# Side-chain replacements in a minibinder against arsenite methyltransferase

The target was arsenite methyltransferase, or possibly one domain of it, and the starting design was a 64-residue minibinder.

Target sequence: MEHPQRFQHAGHSTQSLLDAKTVLKTIGLKAGDVFLDAGSGSGYLSLAASEIVGEKGKVYAVDIDEPSIDILKKEISDRKIKNIESIVADMTDKTPLATHSIDICLMANVLHGFVENQETTGVMIEITRVLKFGGTLAIVEFKKTRDIPGPPLNVKLSPQQVAAVITPYRYRKEQVVEVGPYHYVSLFIKK

Starting design: MSDDVSAEELFEAALKNLRRRLRAIRESGRDTEENRQAALRAFLEELPSIGEILAHQIRERARQ

Predicted starting complex, target first:
């Protein structure tokens, strides 16, 4: 019946099931970009993104789960990384991020939770606030099939369902790309 | 398109966030003018993006 969806899905599922370099290349991340990992978990994709954007770029890793952010902070400290800012925040509400400051926003394995919790309006208002015009919103989700990892089938989102959530908020759908055996990436441009 | 988010839904989401912030301030015992102003500022910072979404919807409907 009810299964709480937490920001933790992105961290755990991503590390074991999804190649970070493949995702980040697919979404067009490049040196100098300002990148938002919305629902970062413990930062698997954020850590990889830091290497790509370089010292002229920036990574914001946002998750509501403080223990996950604490893990990421330790990794940042241990590796002496200078271009990741980790933030405990609820993405359905106004975050500390600046308006029109983000080049690429990624939601990896988190949108289905926002949909399940009826939180999509709040998160889309905030993402739209922080994302630059012409910026990219990238959605990584599990393929909507049985017997693969991820949430229950009825919670999984097809690319069509993802588009139905995103495009009402001033986004143009660009493409859907399969990544590995279990995921796809849907790309959207903020108009 | 056919599934445009409504103005009512957009403003209800922003208002829900403001109410949550004000409740948290009262429940924590930190109901100060500074904290109330911060909550209002966060709410006001969401309004331009709602306006952008609605303006886009109006333009797209006029094109159809």
């Amino acid at each position: 019946m009810e299964h709480p969806q937490r920001f933790q899905h992105a961290g755990h599922s991503t590390q074991s099931l999804l190649d970070a370099k493949t995702v980040l290349k697919t979404i067009g991340l490049k040196a100098g970009d300002v990148f938002l990992d919305a629902g970062s978990g413990s930062g698997y994709l954020s850590l990889a993104a830091s290497e790509i954007v370089g010292e002229k770029g920036k990574v914001y890793a946002v998750d509501i789960d403080e223990p996950s952010i604490d893990i990421l902070k330790k990794e940042i400290s241990d590796r002496k990384i200078k271009n990741i800012e980790s933030i405990v925040a609820d993405m359905t509400d106004k975050t500390p991020l600046a308006t029109h400051s983000i080049d690429i926003c990624l939601m990896a394995n988190v949108l289905h939770g926002f949909v399940e919790n009826q939180e999509t309006t709040g998160v889309m208002i905030e993402i739209t606030r922080v994302l630059k015009f012409g910026g990219t919103l990238a959605i990584v989700e599990f393929k909507k099939t049985r017997d693969i990892p991820g949430p229950p089938l009825n919670v999984k989102l097809s690319p069509q369902q993802v588009a139905a959530v995103i495009t009402p908020y001033r986004y143009r759908k660009e493409q859907v790309v399969e990544v590995g055996p279990y995921h796809y990436v849907s790309l959207f441009i903020k108009k | 398109m056919s599934d445009d988010v409504s103005a009512e839904e957009l403003f209800e989401a922003a208002l829900k966030n403001l109410r949550r912030r004000l409740r948290a301030i009262r429940e924590s015992g930190r109901d100060t003018e500074e904290n109330r102003q911060a909550a209002l500022r966060a709410f006001l910072e969401e309004l331009p993006s709602i306006g952008e979404i609605l303006a886009h919807q109006i333009r797209e409907r006029a094109r159809q």

Every structure and every effect on binding described here came from computation, not from experiment.

The binder laid two helices against the target. On helix 1, L10 packed against target I125 and Y169, and A13 against target T121, while N17, R20 and R21 made polar contacts with target D93. On helix 2, A42, E45 and E46 met target K94, and S49, I50 and I53 rested on a surface formed by target I125, T128, R129 and Y169. Farther along, binder E52, H56 and R59 lay near target R170.

## A38→R

The A38→R mutant was predicted to bind more weakly than the starting design, which remained the current lead. Binder A38, on helix 2, had no steady contact with the target, and with arginine there the complex could not be modelled confidently. No lost contact accounted for the result.

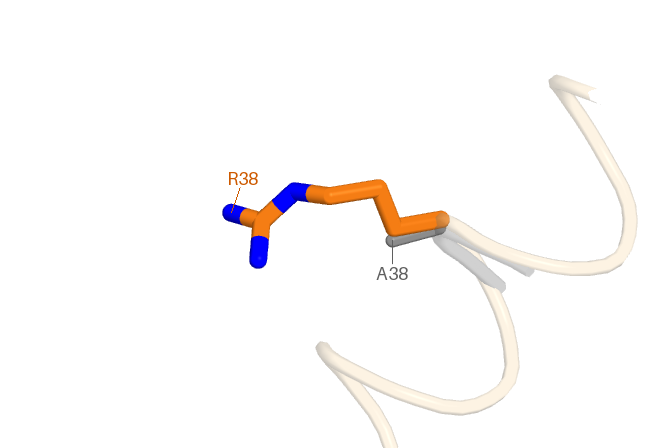
Binder A38→R overlaid on the earlier pose, with the old side chain gray and the new one orange; target residues, blue in these close-ups, are too distant to appear. The close-ups each come from a single predicted structure, whose polar contacts are dashed; the discussion ignores those that don't recur across predictions.

## R59→E

Predicted affinity increased with R59→E, and this mutant became the current lead. Binder R59, on helix 2, had placed its positive charge near that of target R170. The glutamate formed no steady contact of its own, and elsewhere binder R21 lost a hydrogen bond to the backbone of target K94. The gain therefore probably came from relieving repulsion, which can improve an interface without adding a bond.

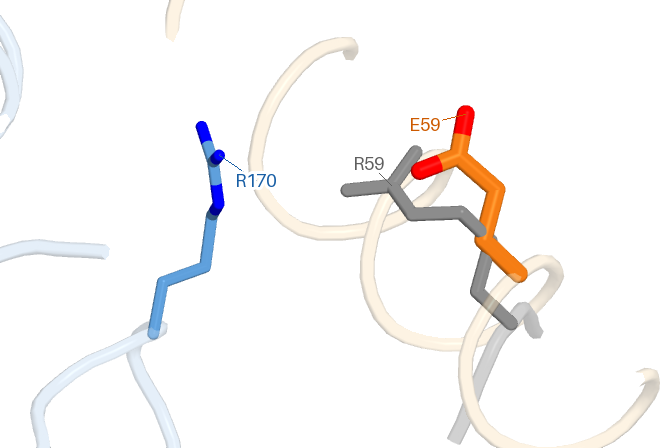
Binder R59→E beside target R170.

## A13→F

With A13→F, predicted affinity fell sharply, and the replacement was discarded. The methyl group of binder A13, on helix 1, had packed against target T121, whereas the phenylalanine mutant had no reliable binding pose. A large, rigid ring probably could not fit where the two proteins came so close.

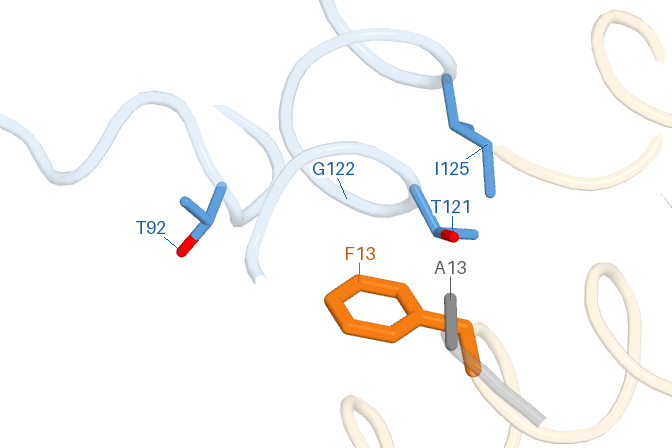
Binder A13→F with target T92, T121, G122 and I125.

## Q37→L

Replacing binder Q37 with leucine left predicted affinity about the same, so the current lead stood. Neither side chain at this helix 2 position touched the target steadily, and the added hydrophobic surface apparently had nothing there to pack against.

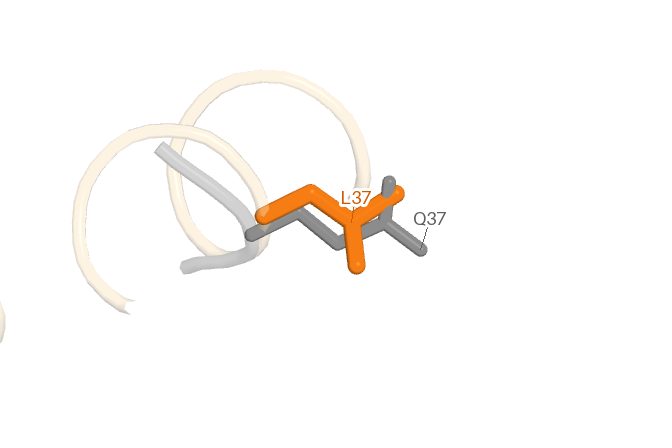
Binder Q37→L, with no target residue near enough to be drawn.

## E46→D

The E46→D mutant was predicted to bind more weakly and was not kept. On helix 2, binder E46 had packed against target K94 while lying near the like charge of target D93. Aspartate, one methylene shorter, packed against target I125 instead and lay close to target E126. Shortening the side chain seems to have exchanged one acidic neighbor for another while giving up the lysine contact.

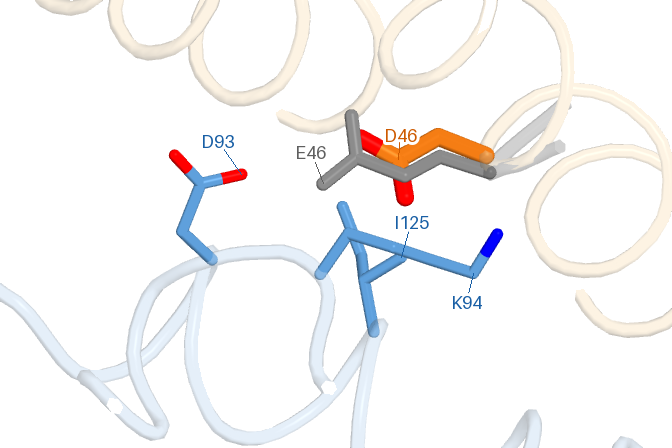
Binder E46→D among target D93, K94 and I125.

## R21→Y

A large decrease in predicted affinity followed R21→Y, leaving the current lead in place. Binder R21, on helix 1, had formed a salt bridge with target D93, and the mutant could not be placed on the target with confidence. Tyrosine has neither the positive charge nor the flexibility of arginine, so loss of that pairing was a likely cause.

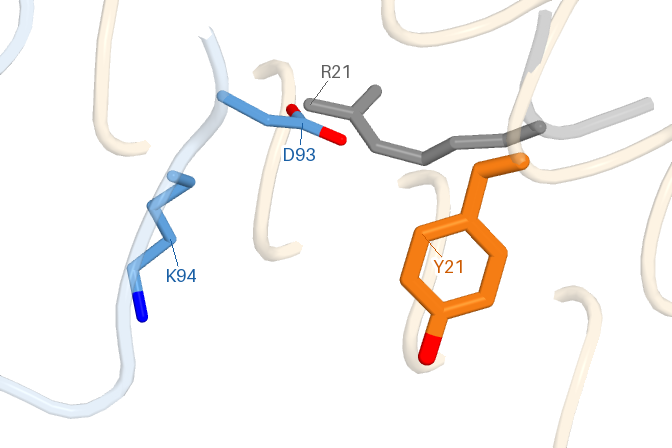
Binder R21→Y beside target D93 and K94.

## D4→S + E46→Y + E52→A

The mutant D4→S + E46→Y + E52→A was predicted to bind far more weakly and was set aside. Binder D4, in the N-terminal loop, had only grazed target P168, and E46 had lain against target K94. Binder E52, on helix 2, had formed salt bridges with target R170 and K190, hydrogen-bonded to H100 and packed against F133. No dependable pose emerged for the mutant. Alanine could not maintain those polar contacts, and tyrosine may have crowded its site, but the effects could not be separated.

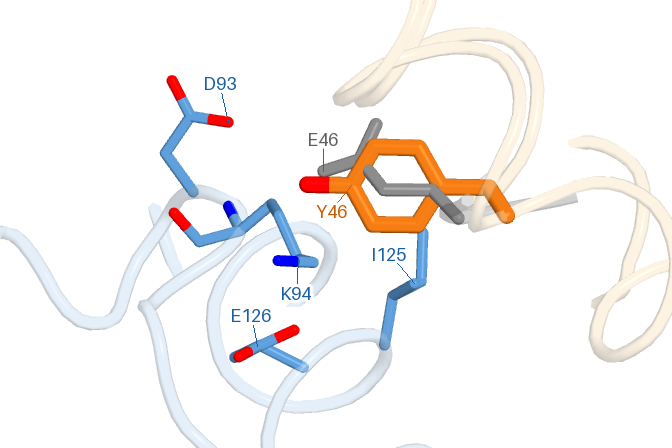
Binder E46→Y overlaid on the earlier pose, with target D93, K94, I125 and E126.

## R20→S + I50→F + E52→D

Predicted affinity decreased greatly with R20→S + I50→F + E52→D, and none of the three was retained. Binder R20, on helix 1, had formed a salt bridge with target D90 in the current lead, and binder I50, on helix 2, had packed against target I125. The mutant's position on the target was uncertain. Serine removed a charge, phenylalanine added bulk, and aspartate shortened the reach toward target R170 and K190; any of these could have contributed.

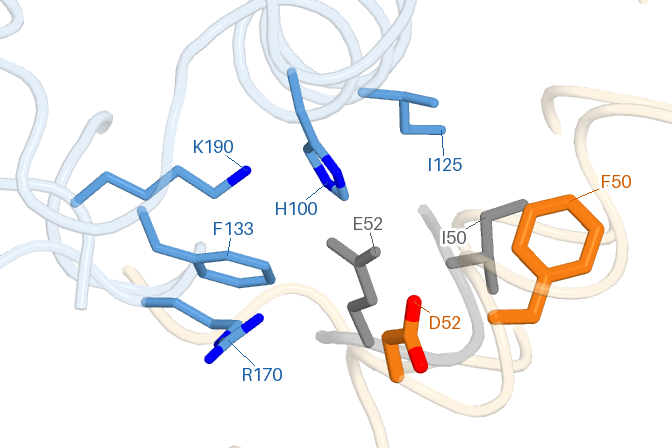
Binder E52→D and I50→F overlaid on the earlier pose, with target H100, I125, F133, R170 and K190.

## S49→V

The S49→V mutant was predicted to bind more tightly and became the current lead, carrying E59 with it. Binder S49, on helix 2, had packed only against target R129. Valine kept that contact and also reached target I125 and T128, although binder E52 lost its packing against target F133. The two methyl groups of valine probably covered this patch better than a hydroxyl could. Even a charged residue such as R129 offers a hydrocarbon stem for this kind of packing.

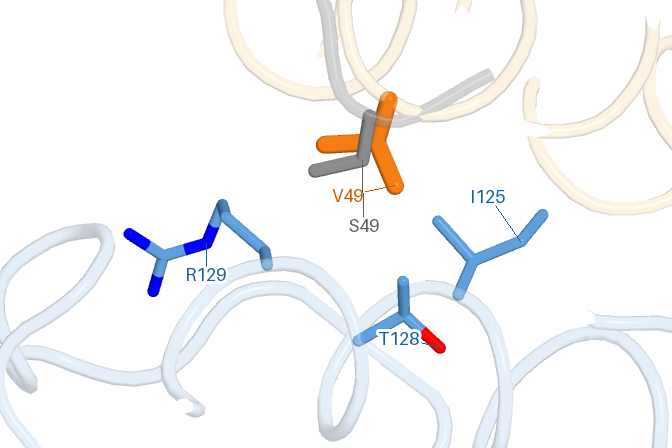
Binder S49→V against target I125, T128 and R129.

## N17→D + H56→F + E60→R

Together, N17→D + H56→F + E60→R decreased predicted affinity, so the current lead was unchanged. On helix 1, binder N17 had hydrogen-bonded to the backbone of target T92. Aspartate lost that bond and, while still packing against target D93, brought a like charge beside it.

On helix 2, F56 kept the histidine's contact with target R170 but touched P168 in place of K191. Binder E60 had formed a salt bridge with target K191, whereas R60 merely brushed T167 and P168. Binder L10 also lost contact with target Y169. The poorer charge matching was a plausible cause, though no replacement was tested alone.

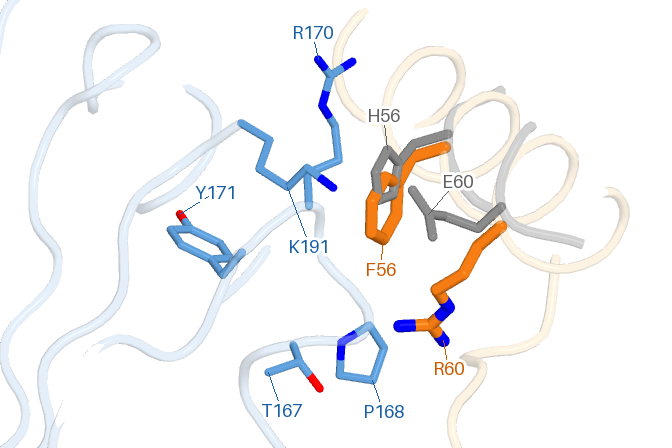
Binder H56→F and E60→R near target T167, P168, R170, Y171 and K191.

## A13→N

Predicted affinity was essentially unchanged by A13→N, which was not adopted. Asparagine kept the alanine's packing against target T121 and added I125. Binder R21 regained its hydrogen bond to the backbone of target K94, but binder L10 lost contact with target Y169, and these changes may have offset each other. Position 13 thus appeared to have room for a modest side chain, though not for phenylalanine.

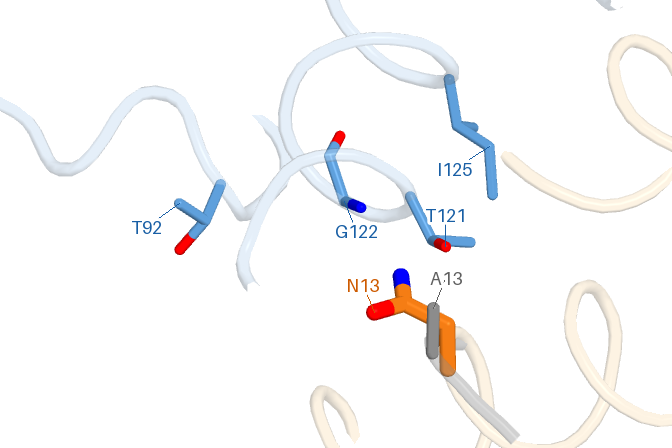
Binder A13→N with target T92, T121, G122 and I125.

## E12→R

The E12→R mutant was predicted to bind about as tightly as the current lead and did not displace it. Neither residue at this helix 1 position made steady contact with the target, which probably explains why even a charge reversal mattered so little.

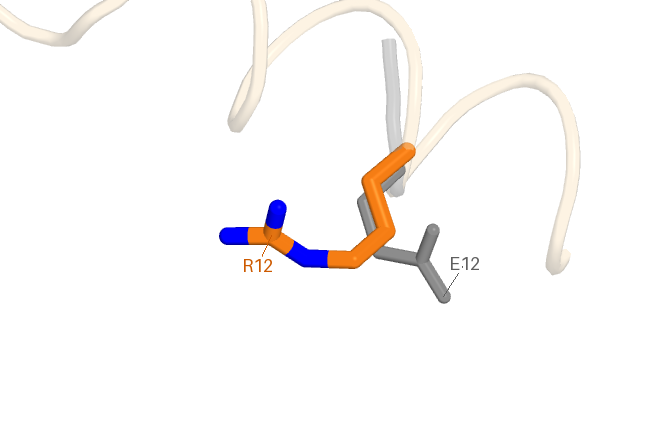
Binder E12→R, with no target residue within drawing distance.

## D3→R + E45→V + E52→D

The combination D3→R + E45→V + E52→D increased predicted affinity, and all three replacements entered the current lead. At binder position 3, in the N-terminal loop, both residues only grazed target P168. On helix 2, V45 gave up the glutamate's salt bridge with target K94 but packed against both K94 and R129. Binder D52 made only marginal contact with target R170, losing the packing and salt bridge that E52 had provided.

The added packing at position 45 may have outweighed the lost salt bridges, but no mutant isolated it. Since E52→D had also appeared in a much poorer combination, its own effect remained unknown.

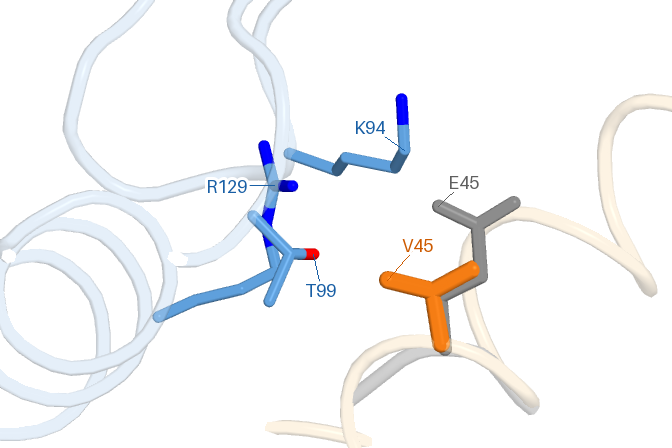
Binder E45→V with target K94, T99 and R129.

## V49→S + H56→Q + E60→I

For V49→S + H56→Q + E60→I, all on helix 2, predicted affinity dropped steeply, and the current lead was kept. Binder V49 had packed against target I125, T128 and R129, H56 had packed against R170, and E60 had lightly touched K191. The mutant yielded no trustworthy model of the complex. Restoring serine reversed an earlier gain, but serine had supported a pose in earlier designs, so the other two replacements may well have contributed.

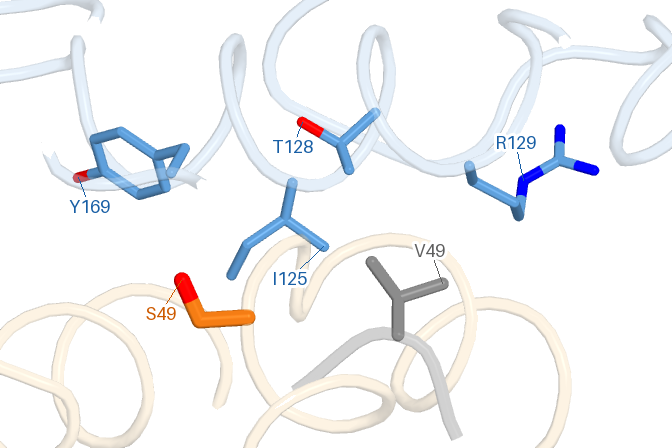
Binder V49→S overlaid on the earlier pose, with target I125, T128, R129 and Y169.

## E46→Q

With E46→Q the binder was predicted to bind more tightly, and this mutant became the current lead. Binder E46 had by then been packing against target I125, still near the like charge of D93. Glutamine packed against target K94 and I125 and hydrogen-bonded to E126, although binder V49 lost contact with I125. Whereas aspartate had shortened the side chain and kept the charge, glutamine kept the length and removed the charge. A neutral hydrogen-bond donor apparently suited a site flanked by two target carboxylates.

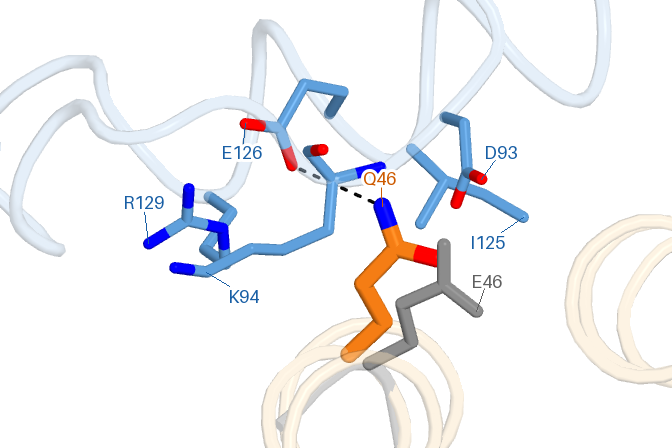
Binder E46→Q among target D93, K94, I125, E126 and R129.

## A42→S

The replacement A42→S made no appreciable difference to predicted affinity and was not carried forward. Both small side chains packed against target K94 from helix 2, and the hydroxyl found no hydrogen-bond partner on the target. Binder S2 lost its packing against target P168, with little apparent cost.

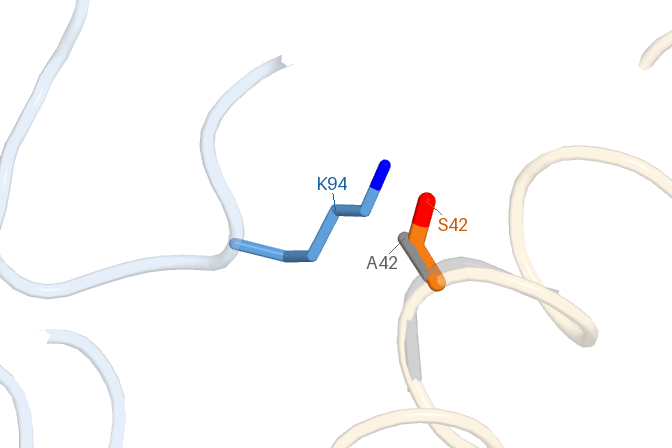
Binder A42→S beside target K94.

## I50→P

The I50→P mutant was predicted to bind much more weakly and was dropped. Binder I50 had packed against target I125, and with proline no convincing pose was found. Proline lacks the backbone NH needed for helical hydrogen bonding, so it probably distorted helix 2 as well as removing a hydrophobic contact.

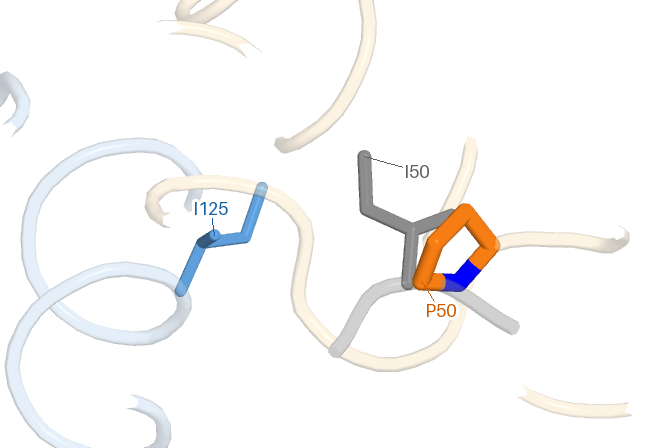
Binder I50→P overlaid on the earlier pose, beside target I125.

## E9→Y

Predicted affinity decreased with E9→Y, and the current lead remained. At this helix 1 position, glutamate and tyrosine alike made only slight contact with target T121. Binder S2 lost its packing against target P168, but that had also happened with A42→S, so the contacts did not explain the decrease.

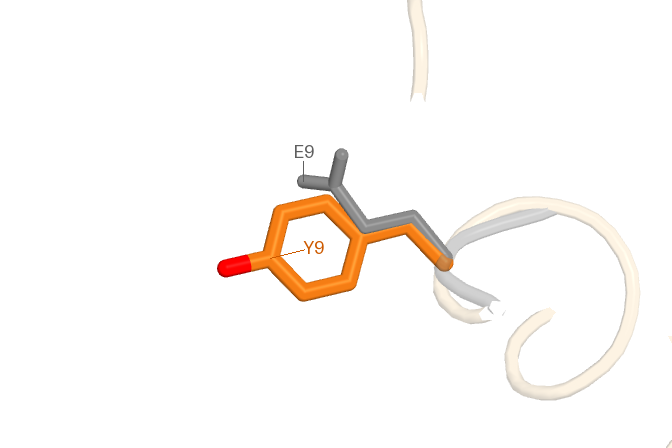
Binder E9→Y, with no target residue close enough to be shown.

## The final design

The best design overall combined D3→R + E45→V + E46→Q + S49→V + E52→D + R59→E. It was predicted to bind far more tightly than the starting design, and its interface was modelled with confidence.

Final design: MSRDVSAEELFEAALKNLRRRLRAIRESGRDTEENRQAALRAFLVQLPVIGDILAHQIEERARQ

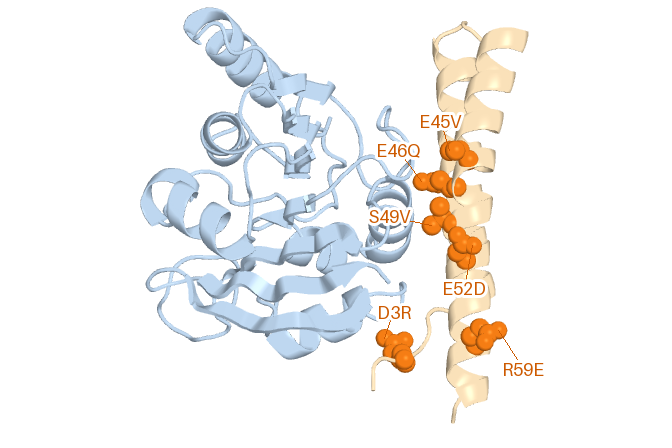
The final complex, with the target pale blue, the binder pale orange and the side chains that differ from the start shown as orange spheres.

## What this target wants from a binder

The predictions favored aliphatic packing at the center of the interface. Binder L10, I50 and I53 covered target I125 and Y169, while valines at positions 45 and 49 lay against target K94, T128 and R129. Of the two valines, only V49 was shown to help on its own. Small or modest side chains suited position 13, against target T121, and alanine or serine suited position 42, against K94.

Around this center, the predictions favored matching the local charge. Binder R20 and R21 paired with target D90 and D93, and neutral amides at positions 17 and 46 hydrogen-bonded to target T92, D93 and E126. Near the basic target residues R170 and K191, the preferred design had H56 for packing, glutamate in place of arginine at position 59, and E60 for a salt bridge.

The predictions argued against an acid at position 46, an aromatic ring at positions 9, 13 or 21, arginine at position 38 and proline at position 50. The replacements at positions 12 and 37, away from the target, offered no gain.